The target was a RidA family protein from Acetobacteraceae.

Target sequence: MMPRALCPSGLSVPVGPYSHAVLAGGLIHVSGLLSLDGDGRLVGAGDAVAQARHIFGLLERILAGSGSDLRHVVKLTFFLTDLRDRFALNQVRSEIFDEWRPASTLVQVAGLIGDGTLMEIEAIATLAESPVS

Starting antibody Fv, numbered sequentially along each chain: VH: QVQLLQSGAELVRPGASVTLSCKASGYDSNIGLIHWVKQTPVRGLDWIGAFLALLDSRASNQKVKGRAILTADKSSSTAYMELRSLTSEDSAVYYCTRFDEDEEYFVWGTGTTVTVSS VL: DVLMTQTPLSLPVSLGGQASISCRSSQSLLFSKGDENLEWYLQKPGQSPKLLIYKASIRASGVPDRFSGSGSGTDFTLKISRVETEDLGVYYCFQDLQVPLTFGGGTKLEIK

A model of the two together, with the target as the first chain:
């Protein structure tokens, strides 16, 4: 089955040589998400909790449009510019994933693209076994 | 609401370059993702490209073959498109447009007419 | 690229009459239920495009209810139930699912 690029509404279209997500081999590979709204503006400047919540909202929309949901996320990777923001991030992810615990990587990076972006989050998810109708 | 105010009409010679501007009003300093669209009577509306200044990311239509250079000045909330090596086929009205997150649709600029005299 | 095919190219109509314009996309514009990436615009000479309908069926603010949009997936329709002189111009459908952003070829609405 050929890979399929996914472009959900509510995110700005990709501006560059990438897709927001690719479905291949039963897996949804989600590009690193930044806390941007549909017109490409930063949401939650200076606010790690707000950025984390926005990014997980974007992830949920991508997965829903792809026949999946947050319960099917199997891997998360977190890129932070400041490790002190991990506490805010961990609070938000605990609220969102509750009993489900995806595999996880969290690292500090020297920088992220875009002024004011505190974190970038990428994910891998499986498809739901049956479409919700 | 947000307005996209474009620069005035341009009359230019073949082979020259022109720079068009698109100023976003009604926002703070963040202009967001700006798209550029060309319109002629024969071909209708054609997307040229887009630039997201926050990420320094750009995409362009393969048909323009690198002649359109998209930039922005974050401090003035102004996007720019430079068209190089102009021919009479570049005579058109050029629009900037952006998605408005609150309204959930695109807002269009006032348009700039470029006339390339042959 | 998402190809947008718009018919008819020219649509003569009587004042007070009805008009129907079709737009087909080469791939589905549906992201999720009720979330279609299709807009309809009217452009009058010398003006920028003016939004009529977004998400395939939602009228923009200030647009009279004689304009209605319908359709889903790849097939979309704009209907004008009682044409007035202010409605004359060129109508475009527009997809915002992916770059390049693409438009229908336009439908010129004119009085018979």
């Amino acid at each position: 089955m050929m890979p399929r690029a996914l472009c959900p509404s509510g995110l700005s279209v990709p501006v560059g040589p990438y897709s927001h997500a690719v479905l291949a081999g039963g897996l949804i590979h989600v590009s690193g998400l930044l806390s941007l709204d549909g017109d490409g503006r930063l949401v939650g400047a200076g606010d790690a909790v707000a950025q984390a919540r926005h990014i997980f909202g974007l992830l949920e929309r991508i997965l829903a449009g792809s026949g999946s949901d947050l319960r099917h996320v199997v891997k998360l990777t977190f890129f932070l510019t400041d490790l002190r923001d991990r506490f805010a991030l961990n609070q938000v992810r605990s609220e969102i994933f509750d009993e489900w615990r995806p595999a996880s990587t969290l690292v500090q990076v020297a920088g992220l693209i875009g002024d004011g972006t505190l974190m970038e989050i990428e994910a891998i998810a499986t498809l739901a076994e049956s479409p919700v109708s | 609401q947000v307005q996209l105010l474009q620069s005035g009409a341009e009359l230019v010679r073949p082979g020259a370059s022109v720079t068009l501007s698109c100023k976003a009003s009604g926002y703070d300093s963040n202009i967001g993702l700006i798209h550029w669209v060309k319109q002629t009577p024969v071909r209708g509306l054609d997307w040229i490209g887009a630039f997201l200044a926050l990420l320094d990311s750009r995409a362009s239509n393969q048909k323009v073959k690198g002649r359109a250079i998209l930039t922005a000045d974050k401090s003035s909330s102004t996007a720019y498109m430079e068209l190089r090596s102009l021919t009479s086929e570049d005579s058109a009205v050029y629009y900037c447009t952006r998605f408005d997150e609150d309204e959930e649709y695109f807002v269009w600029g006032t348009g700039t007419t470029v006339t390339v005299s042959s | 690229d998402v190809l947008m095919t718009q018919t008819p190219l020219s649509l003569p109509v009587s004042l007070g009459g009805q008009a129907s314009i079709s737009c087909r996309s080469s791939q589905s514009l549906l992201f999720s239920k009720g979330d279609e990436n299709l807009e309809w615009y009217l452009q009058k000479p010398g003006q920028s495009p003016k939004l009529l309908i977004y998400k395939a069926s939602i009228r923009a603010s200030g647009v009279p209810d004689r304009f209605s949009g319908s359709g889903s997936g790849t097939d979309f329709t704009l209907k004008i139930s009682r044409v007035e002189t202010e409605d004359l111009g060129v109508y475009y459908c527009f997809q915002d699912l992916q770059v390049p952003l693409t438009f229908g070829g336009g439908t010129k609405l004119e009085i018979k």

All structures and changes in binding were computed rather than measured.

## Round 1

VL F31N replaced a CDR-L1 phenylalanine that packed against target Cys7, Pro8, Arg61 and Gly65. The variant was predicted to be affinity-preserving and was not retained. Asn31 only grazed target Cys7 and Ser9, but a new backbone hydrogen bond between VL Ser32 and Cys7 may have offset the lost packing.

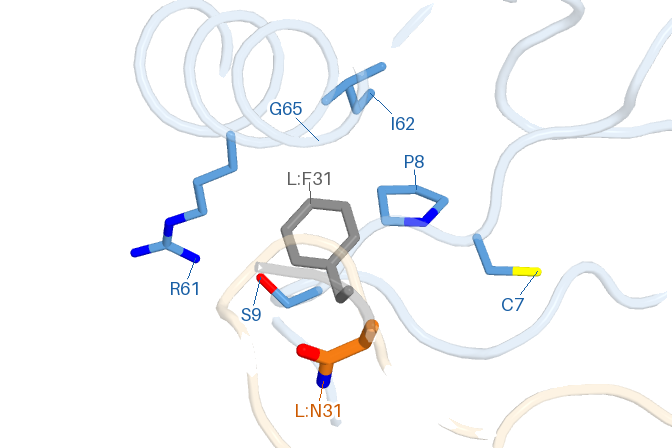
VL F31N with target Cys7, Pro8, Ser9, Arg61, Ile62 and Gly65 (old side chain gray, new one orange, target blue). These views use one predicted model apiece and draw its polar contacts as dashes; the text follows the consensus of the predictions, so the two can differ.

## Round 2

VH N30D altered a CDR-H1 asparagine that rested against target Arg41 and hydrogen-bonded to it through the backbone. Predicted affinity held steady, and the starting design remained the current lead. Asp30 kept the packing but lost the hydrogen bond, and its charge produced no salt bridge.

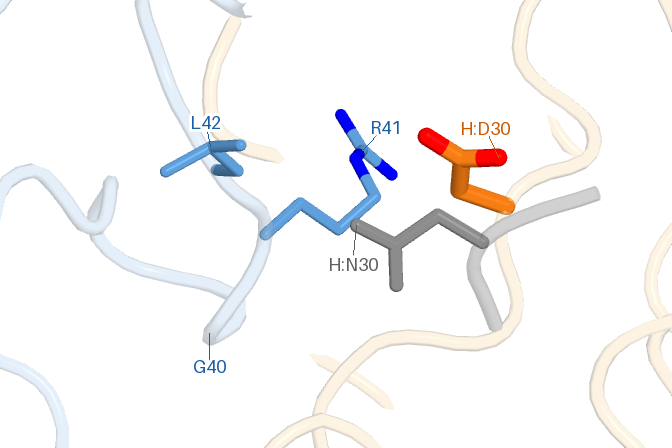
VH N30D with target Gly40, Arg41 and Leu42.

## Round 3

VH G32F was combined with VL K33H. Gly32, in CDR-H1, only brushed target Asp39, Gly40 and Arg41, while Lys33, in CDR-L1, had no stable contact. Per the model, the pair probably enhanced recognition, and it became the current lead.

Phe32 packed against that same target stretch, whereas His33 made no lasting contact. VH Asp28 gained a salt bridge to target Arg41, and VH Lys74 lost one to target Asp115. The ring plausibly covered surface that glycine had left open, although neither substitution was tested alone.

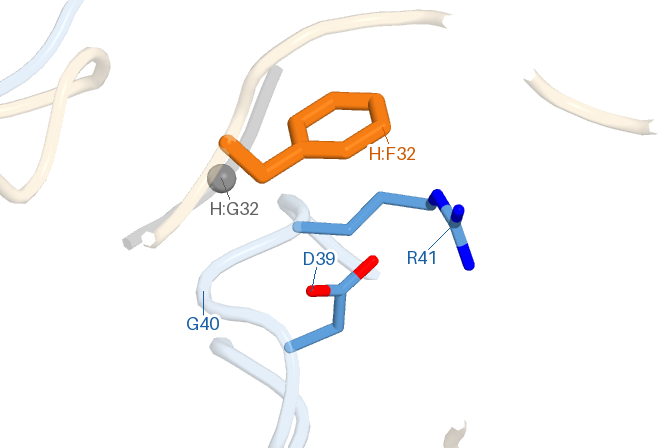
VH G32F with target Asp39, Gly40 and Arg41.

## Round 4

VL S32D replaced a CDR-L1 serine that lay against target Ala64. The variant was expected to bind far more strongly and became the current lead.

Asp32 had no stable contact, but the pose shifted. VH Leu33 gained packing on target Val15, VH Phe99 on Asp39, and VH Glu101 on Arg41. VH Asp28 moved away from the like charge of Asp39, and VH Arg98 lost its salt bridge to that residue. The benefit apparently came indirectly, through this repositioning.

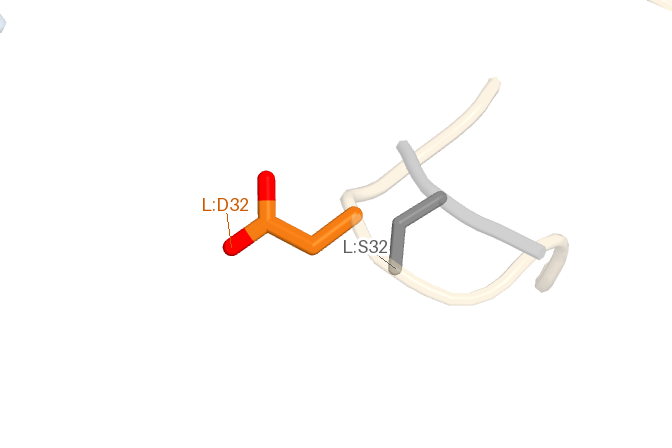
VL S32D, with the old binder laid onto the new pose and no target residue close enough to draw.

## Round 5

VH N30E and VL F31N changed two residues that no longer made stable target contacts. Predicted association was strongly disfavored relative to the current lead. No reliable pose emerged, so the contacts offered no explanation.

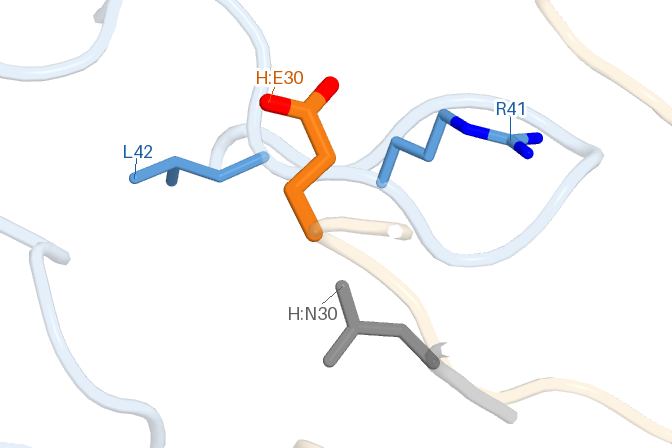
VH N30E with target Arg41 and Leu42, the variant laid onto the earlier design's pose.

## Round 6

VH L54P was paired with VH F106Y. Leu54, in CDR-H2, packed against target Leu36, Gly114 and Asp115, while Phe106, in CDR-H3, grazed Asp39. The model classed the variant as strongly affinity-lowering and could not place it with confidence. Proline may have removed hydrophobic contact and distorted the loop, but its effect was not separated from that of Tyr106.

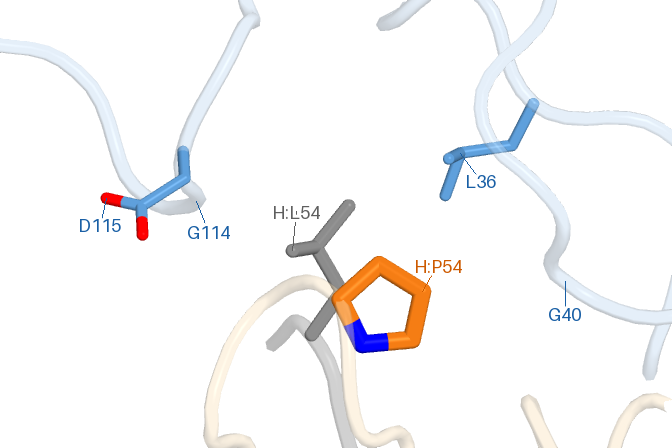
VH L54P with target Leu36, Gly40, Gly114 and Asp115.

## Round 7

VL F31N was applied alone to the current lead, where Phe31 had no stable contact. Predicted affinity declined sharply. Asn31 lightly touched target Cys7 and Ser9, and the pose shifted, breaking the backbone hydrogen bonds from VH Leu33 to target Asp39 and from VH Arg58 to target Gly16. A substitution tolerated in round 1 thus appeared to unsettle the newer arrangement.

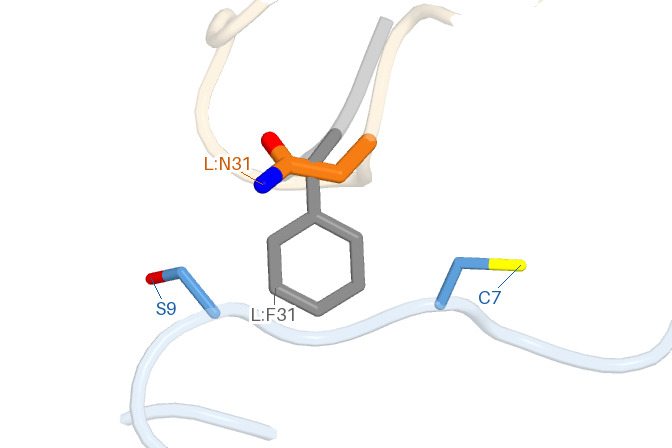
VL F31N with target Cys7 and Ser9, the old binder laid onto the new pose.

## Round 8

VH N30E alone replaced an asparagine with no lasting target contact. According to the model, it probably impaired recognition severely. Glu30 made no stable contact either, yet the pose moved and lost the packing gained in round 4, while the salt bridge from VH Arg98 to target Asp39 returned. The local contacts did not explain the shift.

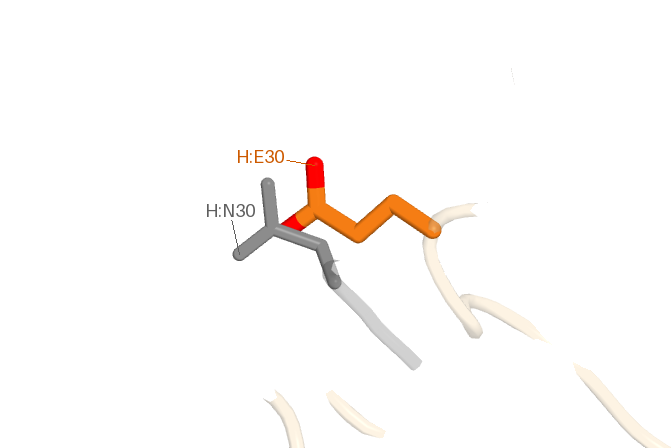
VH N30E, with no target residue close enough to draw.

## Round 9

VH E101A removed a CDR-H3 glutamate that packed against target Arg41 and formed a salt bridge with it. The variant was expected to bind far more weakly than the current lead. Ala101 lay against target Asp37 in a shifted pose, and VH Leu33 lost its packing on Val15 and Asp39. The charge pair had probably helped hold the binder in position.

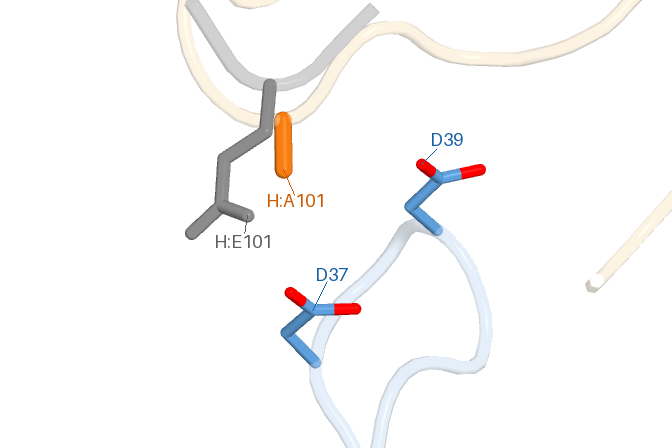
VH E101A with target Asp37 and Asp39, the old binder laid onto the new pose.

## Round 10

VH N30E and VH E101A together replaced the non-contacting Asn30 and the glutamate paired with target Arg41. Modelled association was strongly disfavored, as for each alone. Ala101 again met target Asp37 in a shifted pose, and VL Q98's neighborhood changed too, with that glutamine losing its hydrogen bond to target Leu11. Glu30 made no stable contact, so it evidently could not replace the missing acid.

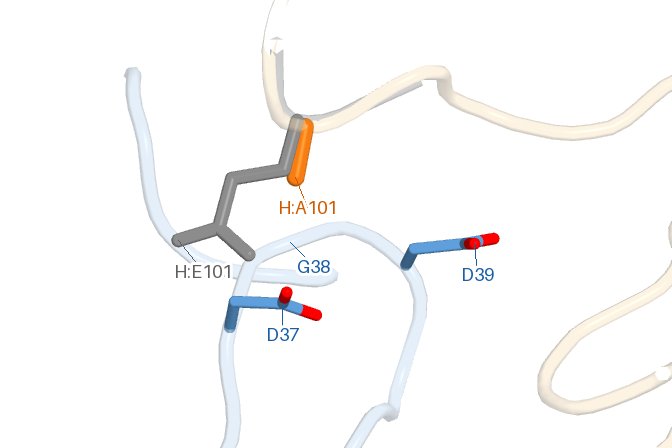
VH E101A with target Asp37, Gly38 and Asp39, the old binder laid onto the new pose.

## Round 11

VH D100N and VL L101F changed residues in CDR-H3 and CDR-L3, neither in stable contact with the target. The variant was predicted to be strongly affinity-lowering. Asn100 remained unengaged, while Phe101 packed on target Cys7 and Val13. The pose shifted, moving VH Leu33 from target Val15 to Ser12 and Val13. Either the added bulk or the lost charge could have displaced the binder.

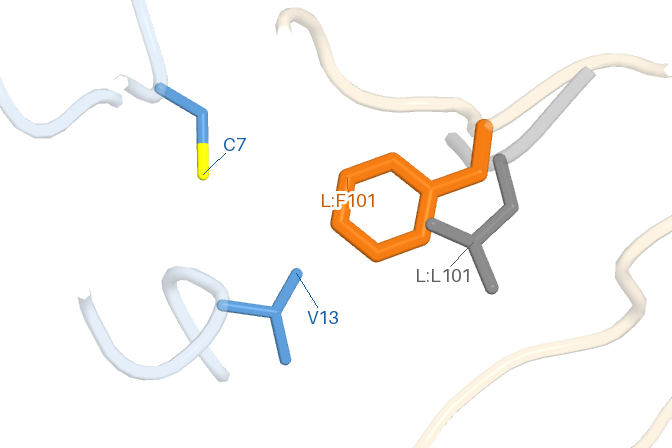
VL L101F with target Cys7 and Val13, the old binder laid onto the new pose.

## Round 12

VH F32V shortened the side chain covering target Gly40 and Arg41. Computed affinity declined. Val32 still reached Arg41 but not Gly40. Consistent with round 3, this suggested a need for a large side chain able to lie over the glycine.

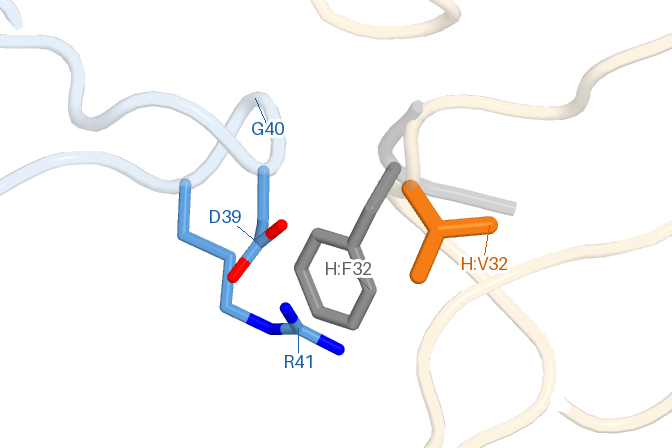
VH F32V with target Asp39, Gly40 and Arg41.

## Round 13

VH E101Q was combined with VL Q98A. Glu101 paired with target Arg41, while Gln98, in CDR-L3, packed on target Leu11 and Ser12 and hydrogen-bonded to the Leu11 backbone. Per the model, the pair probably impaired recognition.

In a shifted pose, Gln101 packed on target Asp37 and hydrogen-bonded to the Gly38 backbone, and Ala98 only grazed Cys7. Like alanine, neutral glutamine left Arg41, suggesting that charge mattered at VH position 101, although Q98A may also have contributed.

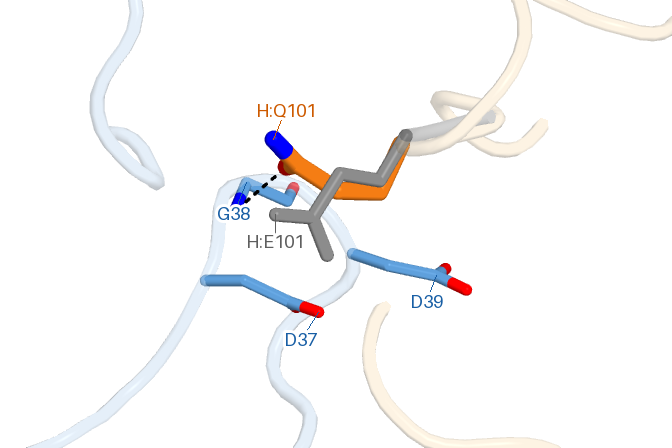
VH E101Q with target Asp37, Gly38 and Asp39, the old binder laid onto the new pose.

## Round 14

VH S57E was paired with VH D100N. Ser57, in CDR-H2, hydrogen-bonded to the backbone of target Val15, and Asp100 had no stable contact. Binding was expected to be far weaker than for the current lead.

Glu57 packed on target Val15, Gly16 and Tyr18 and hydrogen-bonded to the latter two, while Asn100 stayed unengaged. However, the pose shifted, costing VH Leu33 its packing on Val15 and Asp39 and VH Arg58 its backbone bond to Gly16. D100N, shared with round 11, was a possible cause but was never isolated.

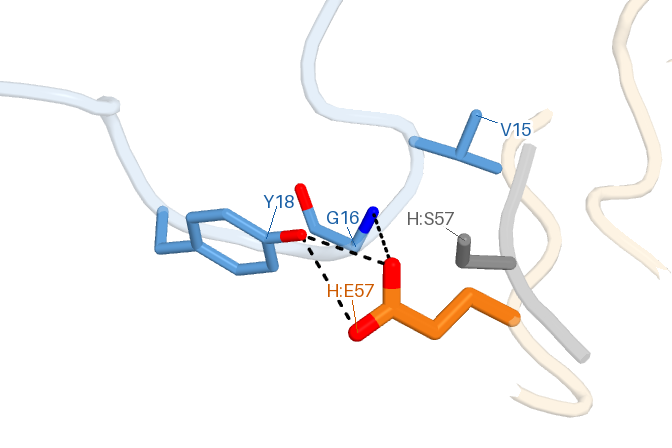
VH S57E with target Val15, Gly16 and Tyr18.

## Round 15

VH F99L replaced the CDR-H3 ring lying against target Asp39. Predicted association was strongly disfavored. Leu99 packed on target Gly38 instead, the pose shifted, and VH Glu101 lost its salt bridge to Arg41. The flat ring probably supported the loop in a way that branched leucine could not.

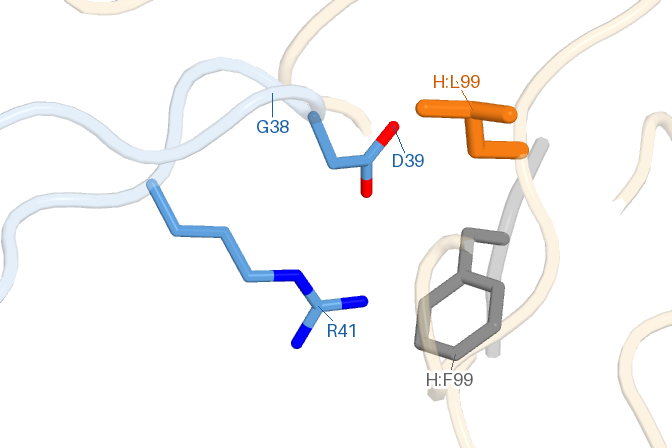
VH F99L with target Gly38, Asp39 and Arg41.

## Round 16

VH R58Y was combined with VL V99S. Arg58, in CDR-H2, formed a backbone hydrogen bond with target Gly16. Val99, in CDR-L3, packed on target Ser12 and Val13 and bonded to both through its backbone. The model classed the variant as affinity-lowering. These hydrogen bonds survived, but Ser99 no longer packed on Val13. That lost hydrophobic contact was a plausible cause, though an effect of Tyr58 could not be excluded.

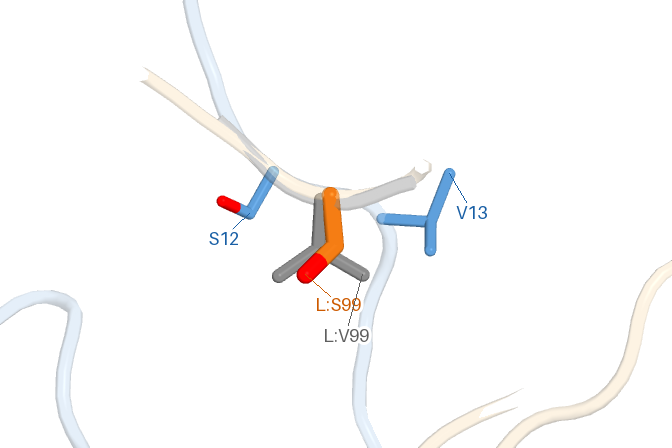
VL V99S with target Ser12 and Val13.

## Final design and target preferences

The best design was the round 4 lead, carrying VH G32F, VL S32D and VL K33H. It had a confidently modelled interface and was predicted to bind far better than the start.

Final sequence: VH: QVQLLQSGAELVRPGASVTLSCKASGYDSNIFLIHWVKQTPVRGLDWIGAFLALLDSRASNQKVKGRAILTADKSSSTAYMELRSLTSEDSAVYYCTRFDEDEEYFVWGTGTTVTVSS VL: DVLMTQTPLSLPVSLGGQASISCRSSQSLLFDHGDENLEWYLQKPGQSPKLLIYKASIRASGVPDRFSGSGSGTDFTLKISRVETEDLGVYYCFQDLQVPLTFGGGTKLEIK

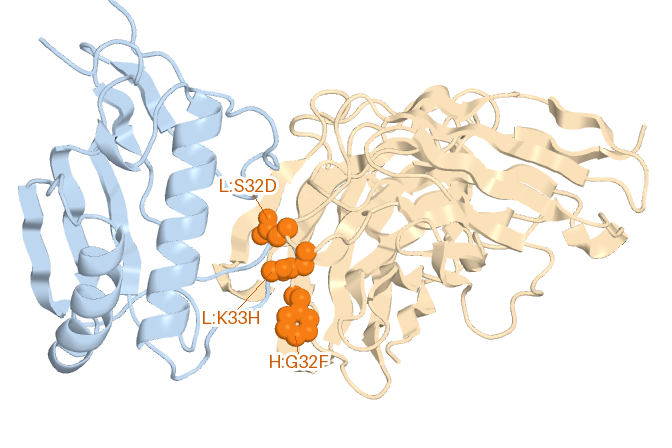
The whole final complex, target pale blue and binder pale orange, with side chains that differ from the start as orange spheres.

At the target's Asp39–Arg41 loop, the predictions favored aromatic rings at VH 32 and VH 99 and an acid at VH 101, which joined VH Asp28 in pairing with Arg41. Along target Leu11–Gly16, the favored pose used backbone hydrogen bonding, polar VL Gln98, and nonpolar packing from VL Val99 and Pro100 on Val13 and from VH Leu33 and Leu52 on Val15. VH Leu54 and Leu55 covered the patch formed by target Leu34, Leu36 and Ile113–Asp115. Several of these positions were never varied alone, so their preferences remained tentative.

The predictions also favored keeping VL Asp32, VL Phe31 and VH Asn30, despite their lack of stable contacts. They disfavored shrinking the VH rings, removing the VH 101 charge, and gaining new contacts at the expense of the pose. Even the salt bridge from VH Arg98 to target Asp39 returned only in variants predicted to bind more weakly than the lead.